# Fitting a nanobody to a helical face of a DNA repair methyltransferase

The chemical problem at this site was a mixed surface: small hydrophobic side chains lay among arginine, glutamine and asparagine. A binder has to cover such a patch without leaving its polar groups buried and unpaired. The target was methylated-DNA--[protein]-cysteine S-methyltransferase from Lactobacillaceae, and the binder was a 117-residue nanobody.

Target sequence: MAYYEYESPLGTIGMTSKGDYLTSLYFVDQKEGQEIVEARQLTRPIKAAIQWLDLYFAGEDPNAVVVPLDLAVTNFRQRVLAVVAQVPYGKRISYGDISQALQADVSEPKNFSQAVGGAVGHNPILLIVPCHRIVGSDGSLTGYAGGLERKKWLLDFEAGKYERM

Starting nanobody: QVQLVESGGGLVQSGDSLRLSCTASGRISSFLSMGWYRQAPGKRRELVADIYGLGIIVYADSVKGRFTISRDNTKDTVYLQMNSLKPEDTAVYYCNAKDRDTFESYWGKGTQVTVSS

This is the structural model for those sequences.
């Protein structure tokens, strides 16, 4: 397990990798008091994530940069996050939209928007898996692992409100 | 209107391998996901494997390590390589595709896989 920090306009981002895969990306102040025991190391997946972040914070859609991900969460949460991962830059969808997209799996609960919310809230890889793009059906921001101020900033940023970055 | 055509099912013995194919009438890169579900007699249809964009793949726990899903965008085809087959894998296997924008599901007609002991 390797660790590296990235300085962003929104604060310091911590990243971890294992083998060829990025395993987490988070704002370090959201894990205040947690001890970092991983070796500081610039791995291939961390380098890819840095390239992705450089493009993103420059105001570009980083979709051409491939970052291999390992989502170590439950089967249901992996499916939710796989839908989230495909929400385009500058777009938003609701928790209900994700619930509808997963209805073909007969093993899932019928009305599972709350379970979707739980899965979105347990996203281990912020930004690259863009859980900030998931909003309530009324447009409410509801929650974000990085904090609602960051969520609003990211949505406004993608909408072009900060054109000279 | 998307059509999905499965092939590769059949009768095999325990421990054998099979490879299922599903060819779409449209470009598979336009889908949110493609995958495989299965339904045994008297049971609910269950997820076997889904493949999403960005290389995200989800397997049912019961097949993890034995089955491999893959896709070929140039042939608009998704594959399920099934190794170390067990009698409990006996089911009708259905190809599924989900539209990226509408989340509408398209289903194939299914292909029978029967694994004898």
């Amino acid at each position: 397990m390797a660790y590296y920090e990235y300085e962003s306009p929104l604060g310091t981002i911590g990243m971890t990798s294992k083998g060829d895969y990025l395993t987490s990306l988070y704002f370090v102040d959201q894990k205040e008091g947690q001890e970092i025991v991983e070796a500081r190391q610039l791995t291939r997946p961390i380098k890819a994530a840095i390239q992705w972040l450089d493009l993103y914070f420059a105001g570009e859609d980083p979709n051409a940069v491939v970052v291999p991900l390992d989502l170590a969460v439950t089967n249901f949460r992996q499916r939710v996050l796989a839908v989230v991962a495909q929400v385009p830059y500058g777009k938003r969808i609701s928790y209900g939209d994700i619930s509808q997209a997963l209805q073909a799996d007969v093993s899932e609960p019928k009305n599972f928007s709350q379970a979707v919310g739980g899965a979105v809230g347990h996203n281990p890889i912020l930004l690259i898996v863009p859980c900030h793009r998931i909003v309530g059906s009324d447009g409410s921001l509801t929650g974000y692992a990085g904090g609602l101020e960051r969520k609003k900033w990211l949505l406004d940023f993608e909408a072009g409100k900060y054109e000279r970055m | 209107q998307v059509q999905l055509v499965e092939s590769g099912g059949g009768l095999v013995q325990s421990g054998d391998s099979l490879r299922l194919s599903c060819t779409a009438s449209g470009r598979i890169s336009s889908f949110l996901s493609m995958g495989w579900y299965r339904q045994a007699p008297g049971k609910r249809r269950e997820l076997v494997a889904d493949i999403y964009g960005l290389g995200i793949i989800v397997y049912a726990d019961s097949v993890k390590g034995r089955f491999t899903i893959s896709r070929d965008n140039t042939k608009d085809t998704v594959y399920l390589q099934m190794n170390s087959l067990k009698p409990e894998d006996t089911a009708v296997y259905y190809c599924n595709a989900k539209d990226r924008d509408t989340f509408e599901s398209y289903w194939g007609k299914g292909t029978q896989v029967t694994v004898s002991s």

All structures, and all calls on whether binding rose, fell or held, were computed rather than measured. Numbering is sequential along each chain and follows no antibody scheme.

## Step 1: positions 31, 56 and 58

The binder mutations were F to W at position 31 in CDR1, and I to V at position 56 and V to P at position 58 in CDR2. F31 had grazed target Q86, I56 rested on target A82, and V58 lay against target Q78 and R79.

The starting design was predicted to remain by far the better binder. The variant could not be placed reliably. Proline may have distorted the strand, but its effect was not isolated.

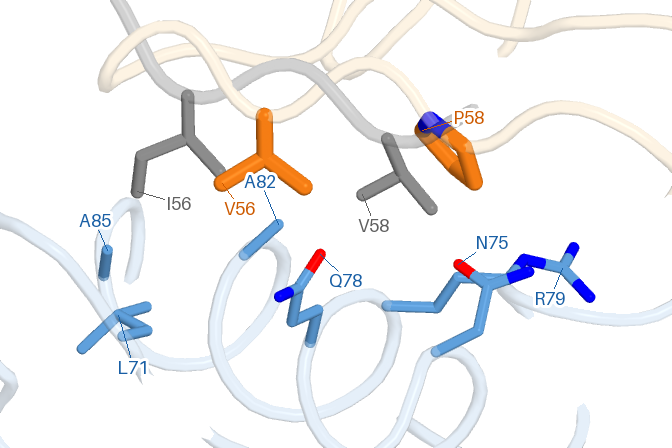
I to V at position 56 and V to P at position 58 near target Q78, R79 and A82, with old side chains gray, new ones orange and target residues blue. Here and below, any dashes link polar atoms that lie close in one sampled model; only those that persist from model to model count as bonds in the text.

## Step 2: positions 103 and 105

CDR3 received F to L at position 103 and S to F at position 105. F103 had covered target I93, D97 and A101, while S105 just brushed target A104.

In this variant, the modelled interaction was greatly weakened, and no dependable complex emerged. Either losing one ring or crowding in another could have been responsible.

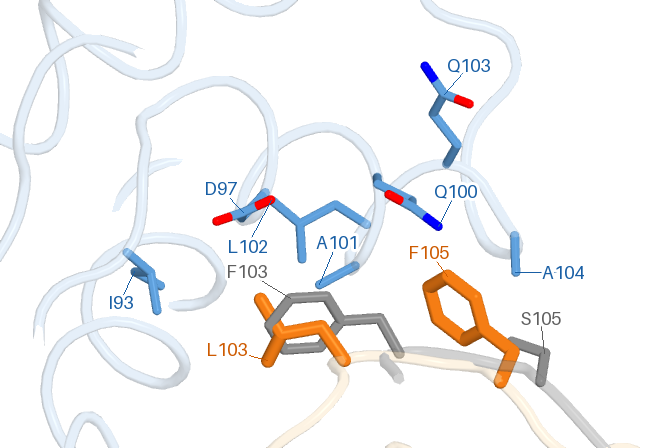
F to L at position 103 and S to F at position 105, with target I93, D97, A101 and A104.

## Step 3: positions 32, 96 and 105

This step combined L to D at position 32, N to I at position 96 and S to I at position 105. CDR1's L32 had leaned on target V83 and Q86, with a backbone hydrogen bond to the latter. The two CDR3 residues only skimmed target A104.

Honestly, the prediction looked like a big step backward. The binding geometry was uncertain, though burying a carboxylate beside a valine would plausibly be costly.

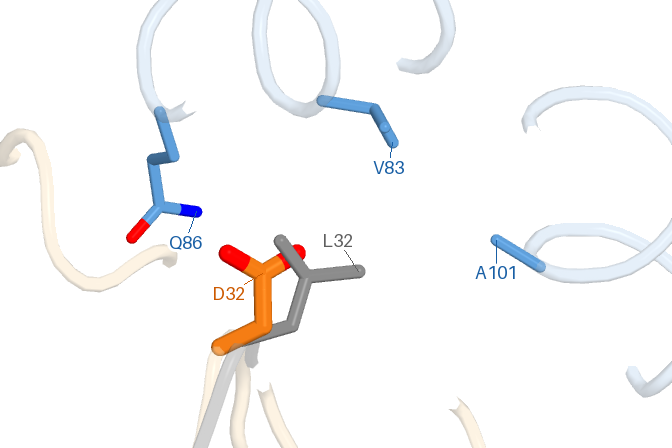
L to D at position 32, overlaid on the earlier pose beside target V83 and Q86.

## Step 4: positions 50, 52 and 59

Next came D to L at position 50, Y to F at position 52 and Y to S at position 59, all in CDR2. D50 had formed a salt bridge with target R79, Y52 sat against target A82, and Y59 made a backbone hydrogen bond to target N75.

Predicted call: much reduced binding, without a trustworthy placement. Leucine cannot balance arginine's charge, making it a likely but unproven culprit.

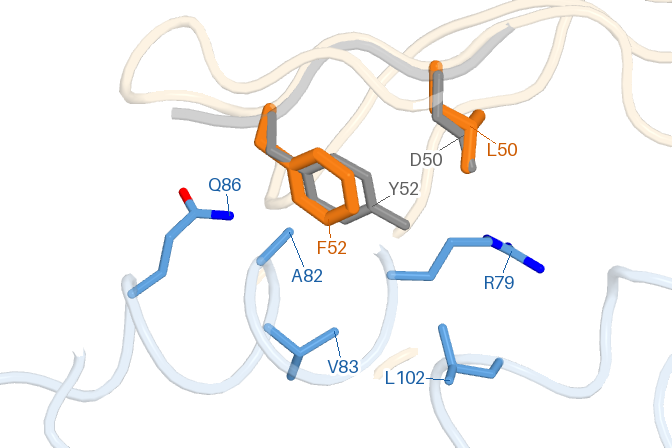
D to L at position 50 and Y to F at position 52, overlaid on the earlier pose near target R79 and A82.

## Step 5: positions 58, 102 and 105

Here the mutations were V to S at position 58, T to L at position 102 and S to I at position 105. V58 had contacted target Q78 and R79, while T102 and S105 hardly reached target Q100 and A104, respectively.

Computed binding was sharply diminished, and the complex was poorly defined. Serine may have given up useful hydrophobic contact at 58, although the CDR3 mutations could also have hurt.

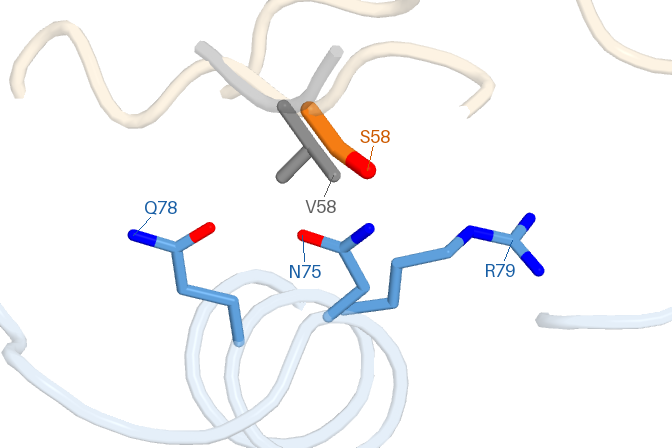
V to S at position 58, with target N75, Q78 and R79.

## Step 6: position 33

The sole mutation was S to F at position 33, where the CDR1 serine had made no consistent target contact.

The variant was predicted to outperform the starting design by a wide margin and became the best design so far. F33 settled against target L102, probably filling space that serine left empty. Binder K98 lost its unfavorable proximity to the similarly charged target R79 and hydrogen-bonded to the backbone of target Q103. Binder F103 also gained contact with target Q100.

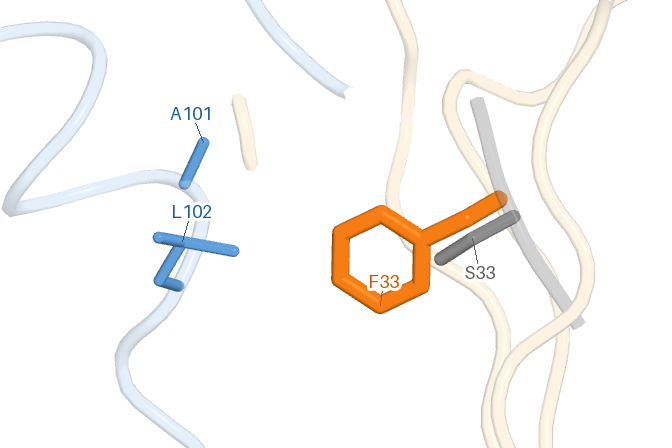
S to F at position 33, with target A101 and L102.

## Step 7: positions 52 and 53

With F33 carried forward, CDR2 received Y to W at position 52 and G to N at position 53. Y52 had lain across target R79 and A82, and G53 made a backbone hydrogen bond to target Q86.

In this variant, the predicted interaction was severely weakened, with no convincing bound arrangement. Both replacements were larger, so the loop may have lacked room.

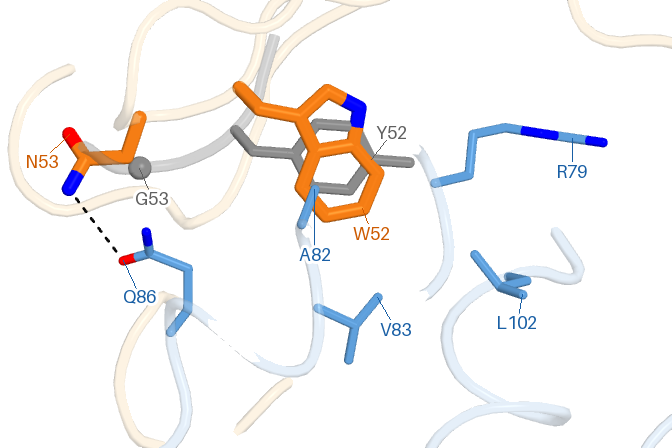
Y to W at position 52 and G to N at position 53, with target R79, A82 and Q86.

## Step 8: positions 32, 52 and 103

The mutations were L to I at position 32, Y to D at position 52 and F to W at position 103. L32 had engaged target V83 and Q86, Y52 target R79 and A82, and F103 target D97, Q100 and A101.

Frankly, this mutant looked like a major setback in the prediction. It found no reliable fit, and with packing residues altered in every CDR, the cause stayed unclear.

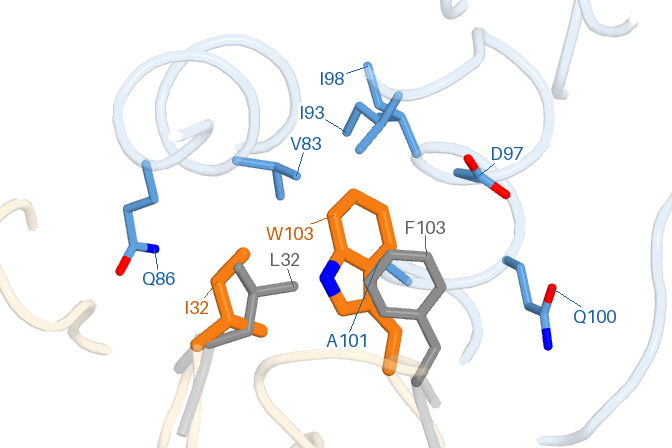
L to I at position 32 and F to W at position 103, overlaid on the earlier pose near target V83, Q86, D97 and A101.

## Step 9: positions 52 and 103

This step paired Y to R at position 52 with F to Y at position 103. The old rings had covered the target helices around A82 and A101, respectively.

Predicted call: far weaker binding. The nanobody moved elsewhere, with R52 hydrogen-bonding to target Y6 and touching target A58. Y103 met target Q51 and D54, hydrogen-bonding to the latter. Repulsion between the new arginine and target R79 may have disfavored the original site.

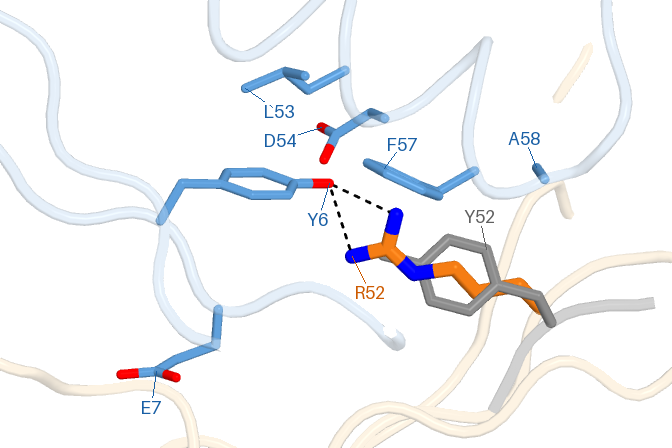
Y to R at position 52, with the old binder overlaid on the new pose near target Y6, D54 and A58.

## Step 10: positions 56 and 59

Here CDR2 received I to W at position 56 and Y to T at position 59. I56 had touched target A82, and Y59 made a backbone hydrogen bond to target N75.

Predicted binding was enhanced, and both mutations were kept. W56 spread over target L71, L81, A82, A85 and V129, while T59 retained the backbone bond. Binder L54 gained contact with target Q86 as binder G53 lost its bond there. The indole's reach across a hydrophobic patch was a plausible explanation, though neither mutation was tested alone.

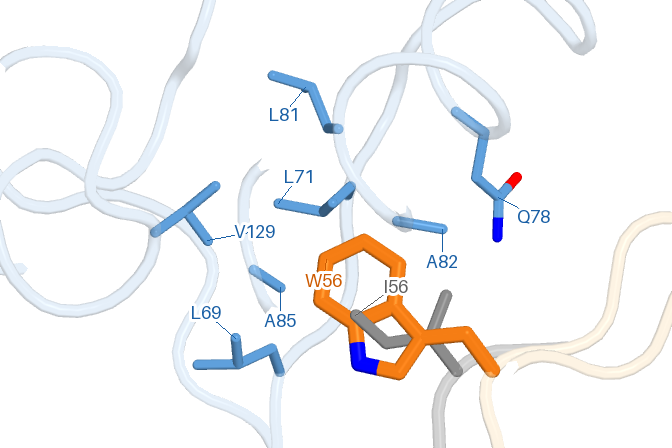
I to W at position 56, with target L71, L81, A82, A85 and V129.

## Step 11: positions 33, 54 and 59

The mutations were F to H at position 33, L to K at position 54 and T to L at position 59. F33 had rested on target A101 and L102, L54 on target A85 and Q86, and T59 made the backbone bond to target N75.

The best design so far was expected to remain the better binder. H33 and K54 hydrogen-bonded to the target backbone at A101 and A85, respectively, and L59 kept its bond. Binder Y52 and G53 gained contacts with target Q86, but binder L32 lost its bond there and its contact with target V83. Binder Y37 also lost its hydrogen bond to target R79. The new polar contacts apparently did not repay the lost hydrophobic packing.

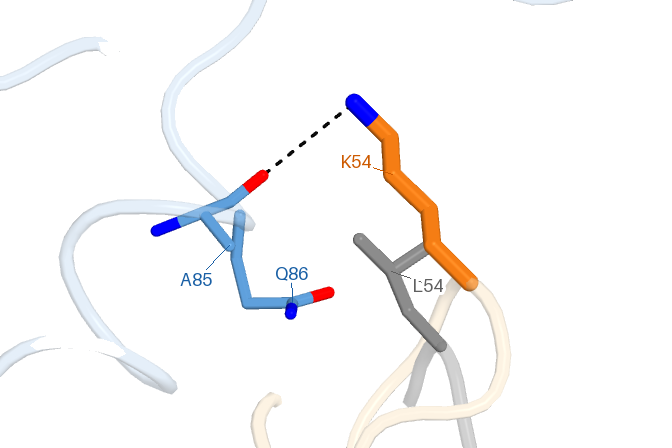
L to K at position 54, with target A85 and Q86.

## Step 12: position 102

The mutation was T to A at position 102, a CDR3 residue in marginal contact with target Q100.

In this variant, the modelled interaction was roughly preserved, and threonine was retained. Alanine grazed the same glutamine, suggesting a peripheral position. The hydrogen bond from binder Y37 to target R79 disappeared without evident cost.

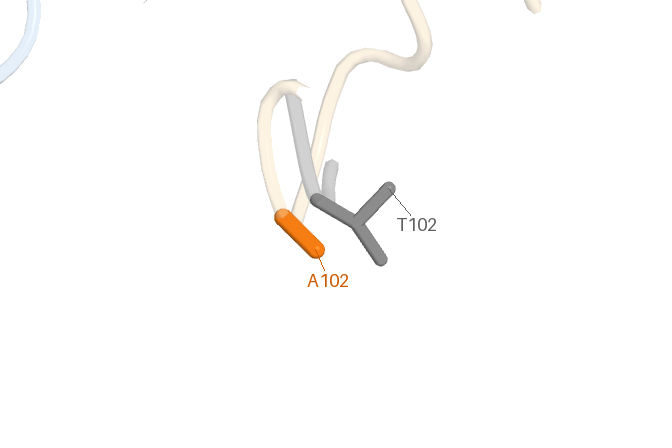
T to A at position 102, with no target residue close enough to draw.

## Step 13: position 58

This step tried V to I at position 58, where valine had nestled against target N75, Q78 and R79.

Honestly, the prediction looked like a wash, and valine stayed. Isoleucine met the same residues, so its extra carbon seemed tolerated but unproductive.

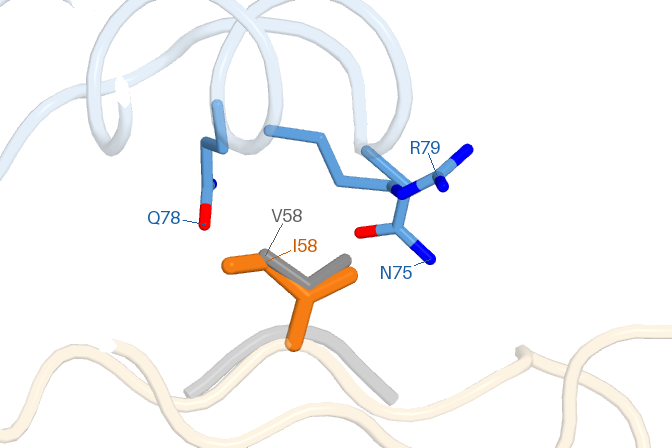
V to I at position 58, with target N75, Q78 and R79.

## Step 14: positions 31, 33 and 98

Next came F to L at position 31, F to L at position 33 and K to V at position 98. F31 had skimmed target Q86, and F33 covered target A101 and L102. CDR3's K98 touched target A101 and bonded to the backbone of target Q103.

Predicted call: enhanced binding, so all three were kept. V98 held the contact with target A101, while both leucines only brushed their partners. Binder Y52 gained target V83, binder F103 regained target I93, and binder G53 recovered its bond to target Q86, although binder W56 lost target V129. Removing a partly buried charge may have helped, but no single mutation could be credited.

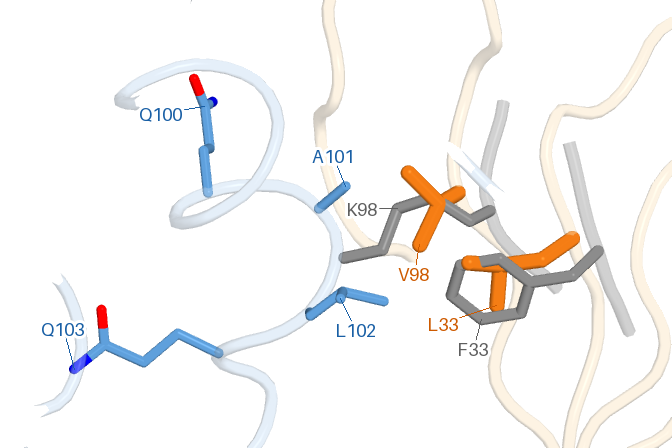
K to V at position 98 and F to L at position 33, with target A101, L102 and Q103.

## Step 15: position 50

Here D to R at position 50 was examined, replacing the CDR2 salt-bridge partner of target R79.

Computed binding was drastically diminished, and no credible complex was obtained. The reversal presumably turned attraction into repulsion, and aspartate stayed.

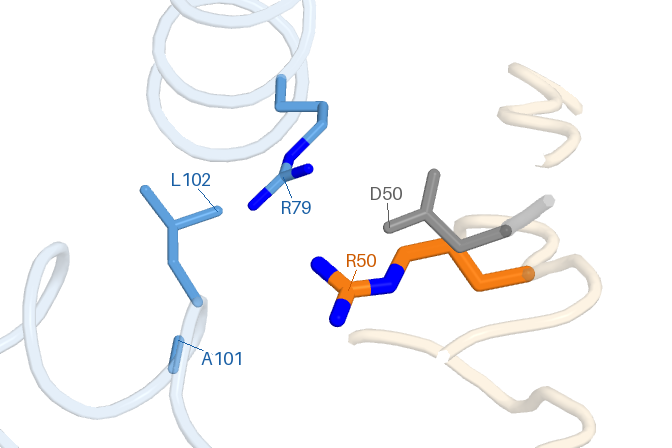
D to R at position 50, with target R79, A101 and L102.

## What this target wants from a binder

The overall best came from step 14 and was predicted to bind far better than the start, with a confidently modelled interface. Its new residues were L31, L33, W56, T59 and V98.

Final nanobody: QVQLVESGGGLVQSGDSLRLSCTASGRISSLLLMGWYRQAPGKRRELVADIYGLGWIVTADSVKGRFTISRDNTKDTVYLQMNSLKPEDTAVYYCNAVDRDTFESYWGKGTQVTVSS

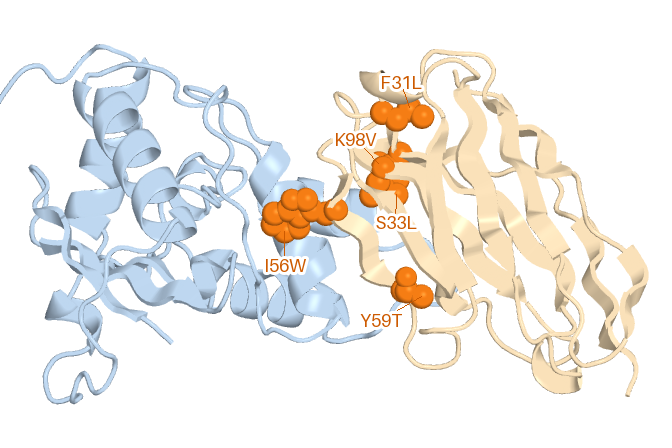
The final complex, with the target pale blue, the binder pale orange and side chains that differ from the start as orange spheres.

The predictions favored aspartate at binder position 50 to pair with target R79, and a hydrophobic side chain at binder position 33 facing target A101 and L102. Single mutations supported both preferences. Combined mutations pointed to tryptophan at binder position 56 for the patch around target L71 and L81, and to uncharged valine at binder position 98.

They also favored keeping binder L32, Y52, G53, L54 and F103 along the target helices, although these were only changed alongside other residues. Binder position 58 accepted valine or isoleucine, 102 accepted threonine or alanine, and 59 bonded through its backbone with several side chains. The modelling argued most clearly against positive charge facing target R79, and more tentatively against trading hydrophobic packing for polar groups or adding bulk at binder position 105.